Interviewer: The surface this nanobody covers is a helix and its neighbouring loops on a bacterial DUF4276 family protein.

The target sequence is: MKEIRYTLLSDGSSDKALLPILTWLLRLHGVECAIQSQWADFRRLPQQPQDHSKRIELSLNLYPCDLLFIHRDAEKEPREKRVSEIKKAVEGIRESVSVPFICVVPVRMTEAWLLFDEAAIRRAAENPRGKQPLNLPNLSKCEELPDPKQYLCQLLRQASGLTGRRLKKFRAREREKIQRIAELIDDFSALQSLSAFQLLEADIKQMLKRQSW

The starting nanobody is: EVQLVESGGGVVQPGGSLRLSCAASGFTFRKYLMSWVRQAPGKGPEWVSSILRSGAFTLYADSVKGRFTISRDNSKNTLYLQMNSLRPEDTALYYCARDLTYEQIISGNVFLPHSSQGTLVTVSS

Folding the sequences together gives this model.
């Protein structure tokens, strides 16, 4: 196999942070060829579908791939409800989908998976040598946080060491900093103890076995 | 080999209507997103409209939205463009195209690698 191309269709642009995680998982489980990752970006289209089945179909048309990851944040719902919604949306597409797909449903939201690497957080805050203690959550508690995104923003602000007007400017770019954290992490193995991550990993392993990639 | 043959162009007065057709052969038509592109005299090619392979969703350039309707018949390997309320600025050579990229659609700038005749639409009083 010369290369594998995958597409991520997600709830929002902040979920692009999943791309390094998904590539890492594919590598971990034996993909040795080139991996091309794509995020399905519809924001600049003159019309955007609201219906999930149409969004999936549009993604397959504009971002052709060998593997489709379909993301939904669980938020207040059980993971299996989001997985069922994704599968029903795929079934609602009039032409059968021939590309394998995997559901990506972190507990609460994607940011729960970015809270564990202190060095990456400090580097994304542009203060890698900062000495201020950070109150990283216990990893086992990351899936229990009600607002992992706000928690991560607080960690970034603490790591920056900034106050006043400089901190205000920093806060305006927090979404970019969150993306940067995912890019700076080189080992996501700590997440293998988290329930939603384990389910994603198991689905990836099963798909790779079925595709003989 | 991929062949796309456009038809249905002509001369029409402002406010008039035309229906363009594109007959496709040499590939599995129902598996591809299809588009209309136009080239006005002295200008580069411009994206007009796209339709998903199933027909379930359509996209239009702002300049034609509400006036033009793209459709397809996968059983006949045919793409259509219904053009209503035509204006002099719609005067162009119209082409159908396979596999336009996201960047071509959002920029409106299209390269036409396939050689085809297109179908000429002239809107004049």
């Amino acid at each position: 196999m010369k290369e594998i191309r995958y597409t991520l269709l997600s709830d929002g642009s902040s979920d692009k942070a999943l791309l390094p995680i998904l590539t890492w998982l594919l590598r971990l489980h034996g993909v040795e060829c080139a991996i091309q990752s794509q995020w399905a970006d519809f924001r600049r289209l003159p019309q955007q579908p609201q219906d999930h089945s149409k969004r999936i179909e549009l993604s397959l048309n504009l971002y052709p791939c060998d593997l489709l990851f379909i993301h939904r944040d669980a938020e207040k719902e059980p993971r299996e409800k989001r997985v069922s919604e994704i599968k029903k949306a795929v079934e609602g597409i009039r032409e059968s989908v021939s590309v394998p797909f995997i559901c990506v449903v972190p507990v609460r939201m994607t940011e729960a998976w970015l809270l564990f690497d202190e060095a990456a957080i400090r580097r994304a805050a542009e203060n890698p040598r900062g000495k201020q203690p950070l109150n990283l959550p216990n990893l086992s508690k990351c899936e229990e946080l009600p607002d992992p995104k706000q928690y991560l923003c607080q960690l970034l602000r603490q790591a920056s060491g900034l106050t006043g007007r400089r901190l205000k400017k920093f806060r305006a770019r927090e979404r970019e900093k969150i993306q940067r954290i995912a890019e700076l992490i080189d080992d996501f193995s700590a997440l293998q103890s988290l329930s939603a991550f384990q389910l994603l990993e198991a689905d990836i392993k099963q798909m790779l076995k079925r595709q003989s990639w | 080999e991929v062949q796309l043959v456009e038809s249905g162009g002509g001369v029409v007065q402002p406010g008039g209507s035309l229906r363009l057709s594109c007959a496709a052969s040499g590939f599995t038509f129902r598996k591809y997103l299809m588009s209309w592109v136009r080239q006005a005299p002295g200008k580069g090619p411009e994206w007009v409209s796209s339709i998903l392979r199933s027909g379930a969703f359509t996209l239009y350039a702002d300049s034609v939205k509400g006036r033009f309707t793209i459709s397809r018949d996968n059983s006949k390997n045919t793409l259509y463009l219904q053009m209503n309320s035509l204006r002099p600025e719609d005067t162009a050579l119209y082409y159908c195209a396979r596999d336009l990229t996201y960047e071509q659609i959002i920029s409106g700038n299209v390269f036409l690698p396939h050689s085809s005749q297109g179908t000429l639409v002239t809107v004049s009083s």

How do they meet?

Designer: The structures and binding effects here are all computed, not measured. Numbering is sequential along each chain, with no antibody scheme. Binder L33, L52, R53 and S54 face the target helix around E57, L58 and N61. Binder W47, F57, L59 and I106 line the target loop from R44 to P49, while binder Y102 reaches target D41, L45 and Y63. Each candidate is compared with the parent, the best design so far.

Interviewer: Does L52H make this nanobody a better binder?

Designer: No, it is predicted to be a far worse one. Binder L52 rests against target E57, L58 and N61, whereas the histidine candidate has no reliable placement. A rigid, polar ring probably fits poorly against this helix.

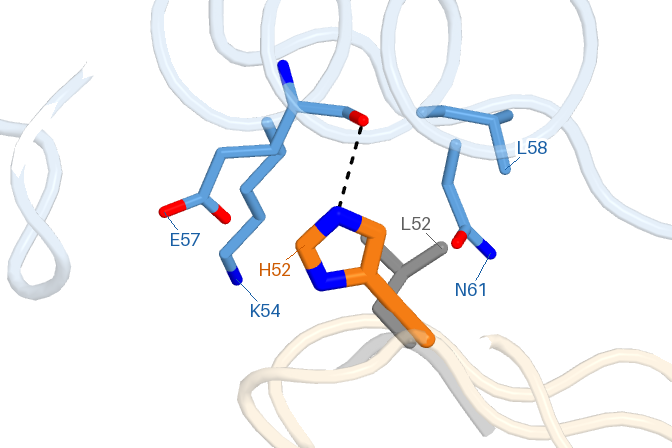
L52H, with the old side chain gray, the new one orange, and target K54, E57, L58 and N61 blue. Here and below, any dashes link polar atoms that lie close in one sampled model; the discussion ignores those that don't recur across predictions.

Interviewer: Does the L52T candidate bind less or more avidly than the parent?

Designer: Far more avidly, by prediction, and it becomes the parent. Threonine keeps contact with target E57 and L58, though not N61, and binder F57 now reaches target L58 too. The shorter side chain may let this binder loop settle closer.

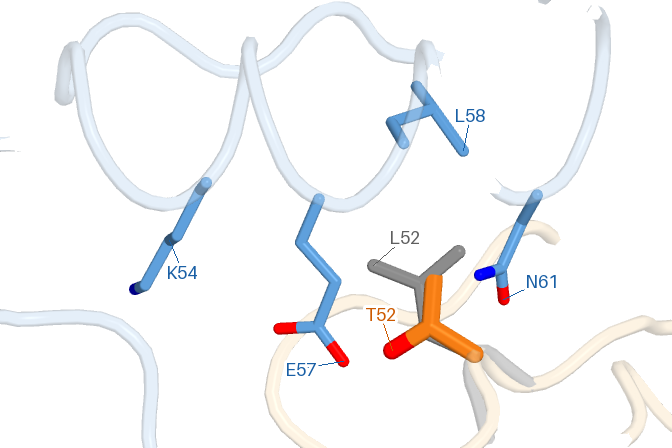
L52T beside target K54, E57, L58 and N61.

Interviewer: With L59E, would you call the result stronger or weaker?

Designer: Much weaker in the prediction, with no dependable pose. Binder L59 lies against target L45, P46 and Q47. That partly nonpolar stretch presumably offers a carboxylate little in return for shedding its water.

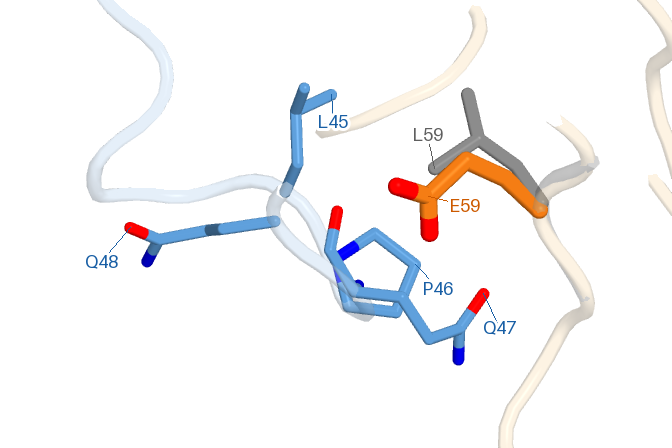
L59E laid onto the parent's pose, near target L45, P46, Q47 and Q48.

Interviewer: Explain what G55R does to binding.

Designer: It severely impairs predicted binding. Binder G55 only grazes target R94, and with arginine no convincing complex emerges. Repulsion between the arginines is plausible, as is a need for glycine's backbone flexibility.

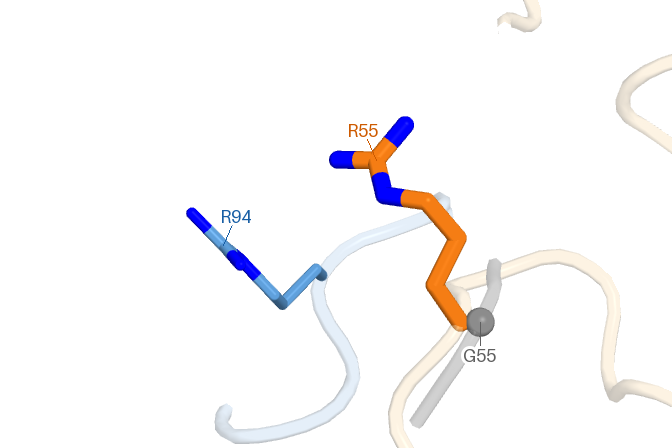
G55R beside target R94.

Interviewer: Is Y102P likely to make the binder stickier?

Designer: Yes, it is predicted to be stickier, and it is carried forward. The tyrosine hydrogen-bonds to the backbone of target D41 and touches D41, L45 and Y63. Proline sits against target L62 and Y63 instead, while binder L59 loses target L45. A compact ring may suit that hydrophobic patch, but the contacts alone don't explain the gain.

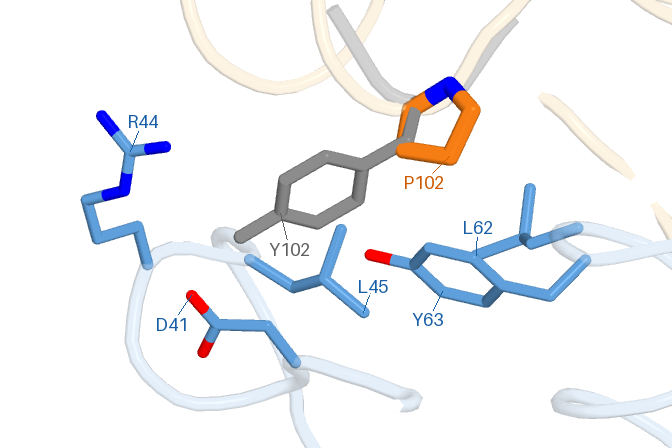
Y102P among target D41, R44, L45, L62 and Y63.

Interviewer: Does Y32R make it a better binder?

Designer: Yes, the prediction says it does, and it joins the parent. Binder Y32 has no steady target contact, and arginine merely brushes target N61, so the benefit is probably indirect. Binder R30 gains a salt bridge to target E95, and binder K31 a backbone hydrogen bond to target N61.

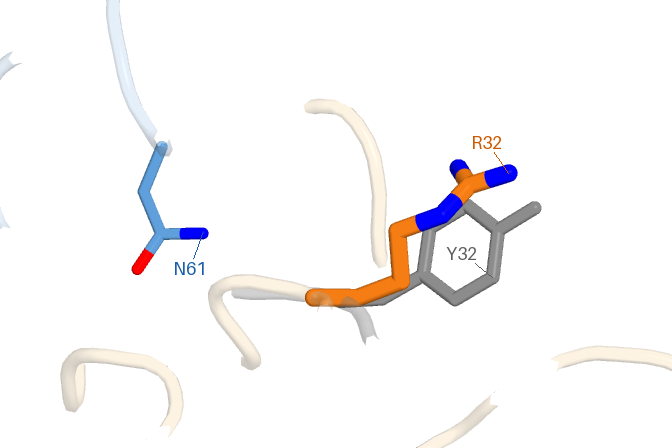
Y32R near target N61.

Interviewer: Does the R32K candidate bind less or more avidly?

Designer: About equally, as computed, so R32 stays. Lysine skims target N61 just as arginine does, suggesting that either long, positive side chain serves at this edge of the interface.

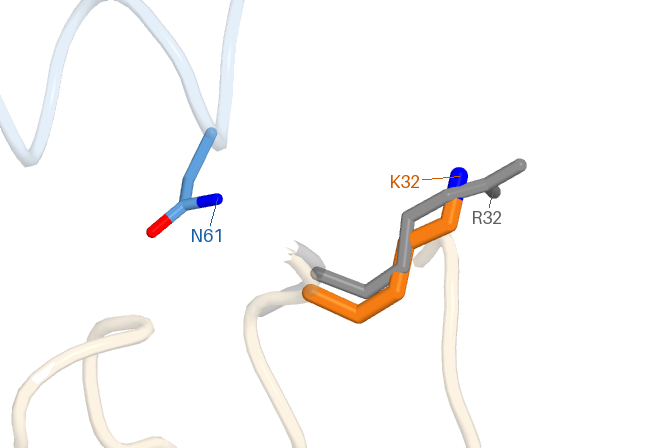
R32K near target N61.

Interviewer: Would R53Q give a stronger or weaker binder?

Designer: A much weaker one, by prediction. Binder R53 touches target E57, N61 and E95, with a backbone hydrogen bond to N61. Glutamine holds only N61, and the pose shifts. Binder T52, F57 and T101 gain contacts on the target helix, but binder R30 loses its salt bridge and K31 its hydrogen bond, apparently a poor exchange.

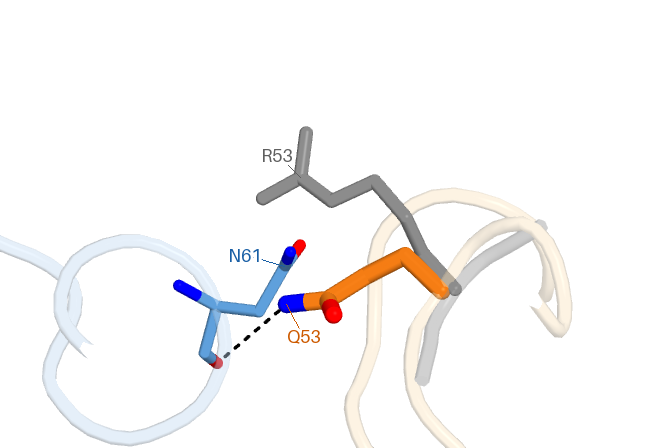
R53Q near target N61, with the parent laid onto the new pose.

Interviewer: What does R53H do to binding?

Designer: It sharply impairs modelled binding. Histidine hydrogen-bonds to target N61 but loses arginine's packing. The pose shifts, with the same gains and losses elsewhere as for glutamine, so a bond to N61 seems insufficient by itself.

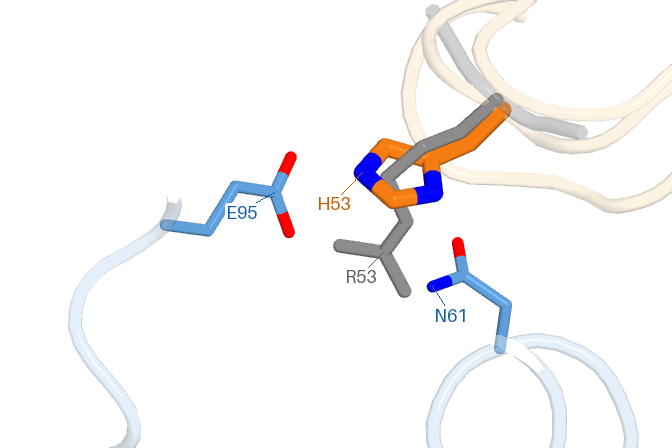
R53H near target N61 and E95, with the parent laid onto the new pose.

Interviewer: Is T52R likely to make it stickier?

Designer: No, it is expected to be far less sticky. In the current parent, T52 hydrogen-bonds to target E57 and nestles against E57 and L58. Arginine yields no trustworthy pose. Although its charge complements E57, it probably lacks room.

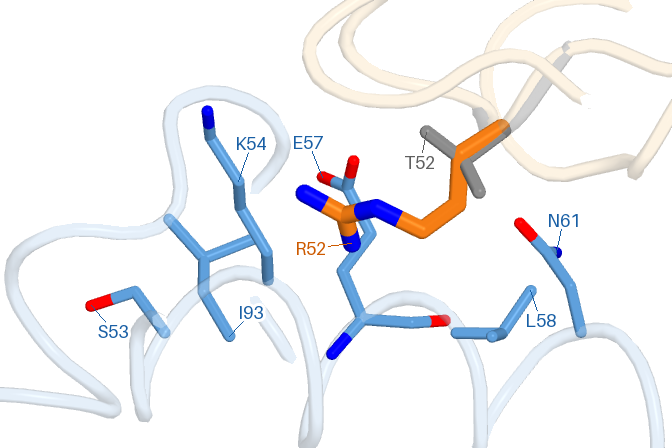
T52R laid onto the parent's pose, near target K54, E57, L58 and N61.

Interviewer: Does S54D make a better binder?

Designer: No, a far worse one in the prediction, with its placement uncertain. Binder S54 hydrogen-bonds to target E57 and has a backbone hydrogen bond with target R94. Aspartate would replace a hydroxyl donor with a negative charge, which E57 likely repels.

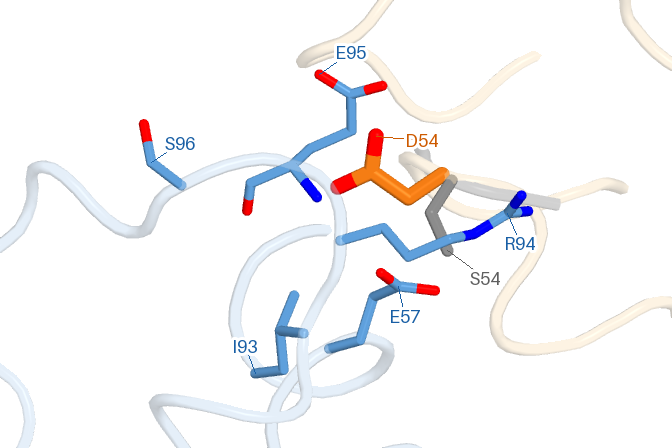
S54D laid onto the parent's pose, near target E57, R94 and E95.

Interviewer: Does the L59Y candidate bind less or more avidly than the parent?

Designer: Far less avidly, as modelled. Leucine fits against target P46 and Q47, while the tyrosine candidate finds no settled position. The larger ring may crowd this target loop.

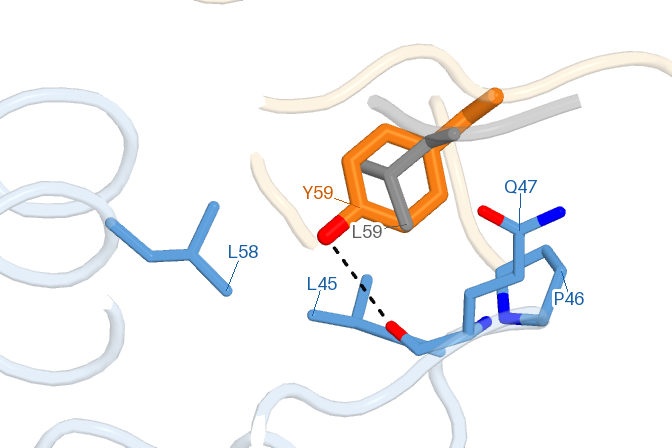
L59Y beside target L45, P46, Q47 and L58.

Interviewer: Would you call F57D stronger or weaker?

Designer: Much weaker, by prediction. Binder F57 spans target Q47, Q48 and P49 in the loop and K54 and L58 in the helix. Aspartate retains only K54, and binder K31 loses its bond to target N61. An opposite charge near K54 apparently cannot replace the ring's broad packing.

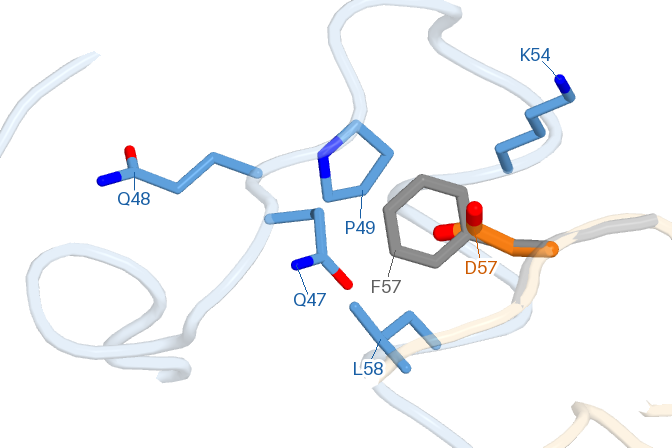
F57D among target Q47, Q48, P49, K54 and L58.

Interviewer: Explain what L59K does to binding.

Designer: It greatly impairs computed binding. Leucine's contact with target P46 and Q47 gives way to an uncertain pose. With glutamate, tyrosine and lysine all faring badly, this spot seems to favor a medium-sized nonpolar side chain.

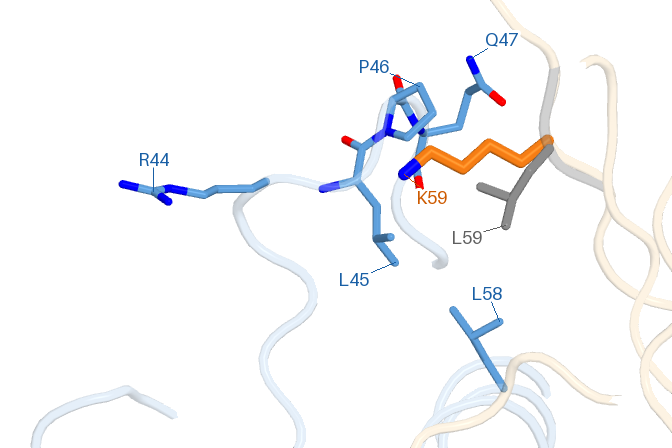
L59K laid onto the parent's pose, near target R44, L45, P46 and Q47.

Interviewer: Is F57N likely to make the binder stickier?

Designer: No, it is predicted to be far less sticky, and no clear binding arrangement emerges. Asparagine is neutral, so the problem it shares with aspartate is probably the loss of the ring that bridges the target's loop and helix.

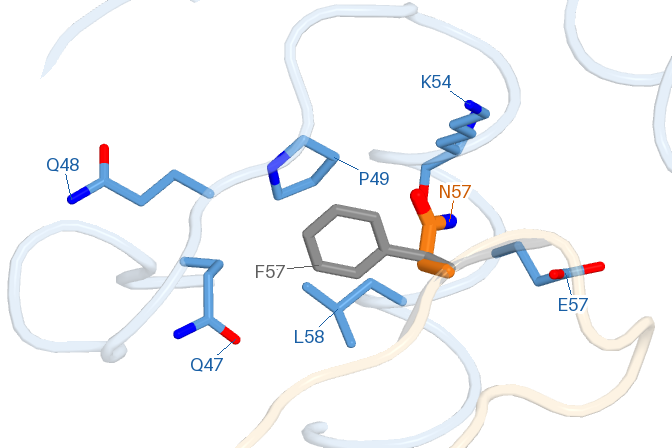
F57N laid onto the parent's pose, near target Q47, Q48, P49, K54 and L58.

Interviewer: Does T52K make it a better binder?

Designer: No, a far worse one, as computed. Threonine fits against target E57 and L58, but the lysine candidate cannot be placed reliably. Histidine, arginine, lysine and leucine all trail threonine, which points to limited space.

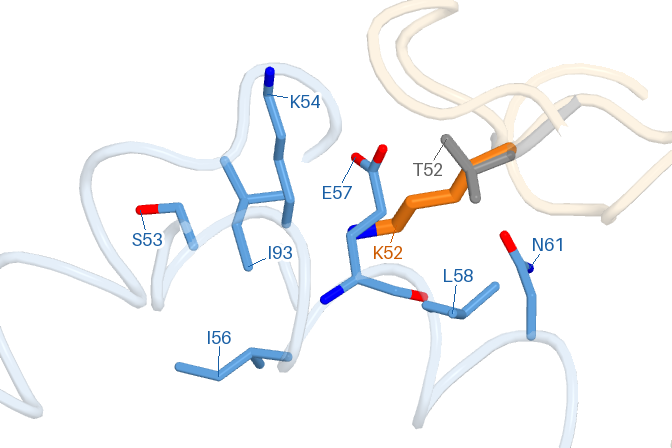
T52K laid onto the parent's pose, near target K54, E57, L58 and N61.

Interviewer: Does the P102Y candidate bind less or more avidly?

Designer: About equally, by prediction, so P102 stays. Proline touches target L62 and Y63. Tyrosine touches target D41, F42, L45 and Y63 and hydrogen-bonds to D41 and the R44 backbone, while binder L59 regains target L45. The wider contact brings no clear gain. This parent carries R32, unlike the one in which proline comes out ahead, but the contacts don't explain the difference.

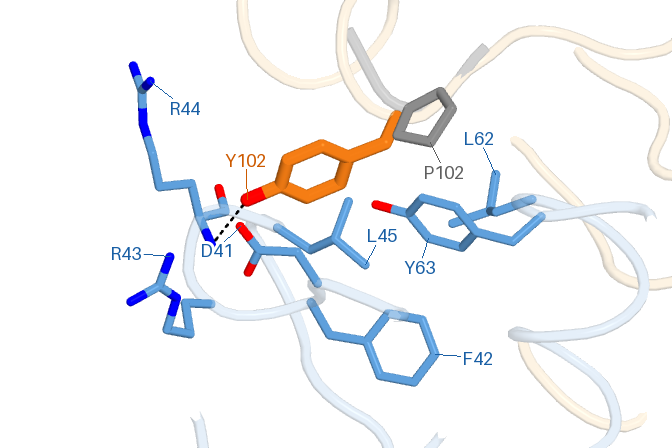
P102Y among target D41, F42, R44, L45, L62 and Y63.

Interviewer: With R53N, is the result stronger or weaker?

Designer: Stronger in the prediction, and it is kept. Asparagine gives up arginine's contact with target E57 and E95, but retains the packing and backbone bond at N61 and adds further hydrogen bonding there. Binder T52, S54 and A56 gain contact with target N61, E95 and R94, respectively. Binder K31 loses its bond to N61, yet the R30 salt bridge survives, unlike with glutamine or histidine. The shorter amide may engage N61 without displacing the binder.

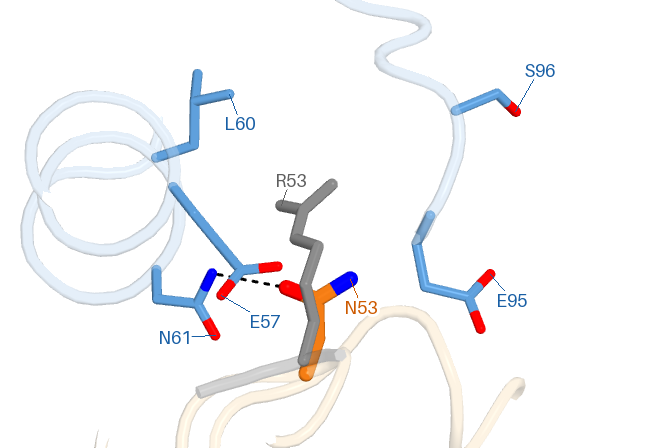
R53N beside target E57, L60, N61 and E95.

Interviewer: Which design ranks best overall?

Designer: The one carrying Y32R+L52T+R53N+Y102P. It is predicted to bind far better than the start, and its interface is modelled with confidence.

Its sequence is: EVQLVESGGGVVQPGGSLRLSCAASGFTFRKRLMSWVRQAPGKGPEWVSSITNSGAFTLYADSVKGRFTISRDNSKNTLYLQMNSLRPEDTALYYCARDLTPEQIISGNVFLPHSSQGTLVTVSS

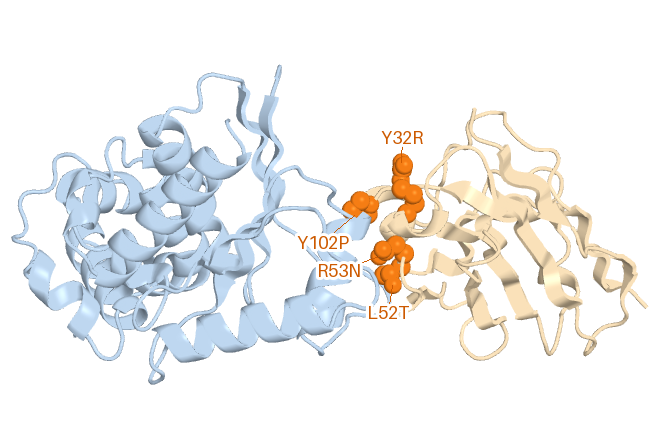
The final complex, with the target pale blue, the binder pale orange and the side chains of Y32R+L52T+R53N+Y102P as orange spheres.

Interviewer: What does this target want from a binder?

Designer: Against the target helix at E57, L58 and N61, the predictions favor compact polar side chains. Binder T52 and S54 hydrogen-bond to E57, and binder N53 to N61. Along the target loop from P46 to P49, they favor nonpolar packing, with phenylalanine at binder position 57 and leucine at 59.

The edges allow more choice. Arginine or lysine serves at binder position 32, and proline or tyrosine at 102 when R32 is present. Binder R30 pairs with target E95, and binder L33, W47 and I106 add packing, though no substitution tests these.

The predictions argue against bulk at binder position 52, glutamine or histidine at 53, aspartate at 54, arginine in place of G55, small polar residues at 57, and charge or tyrosine at 59.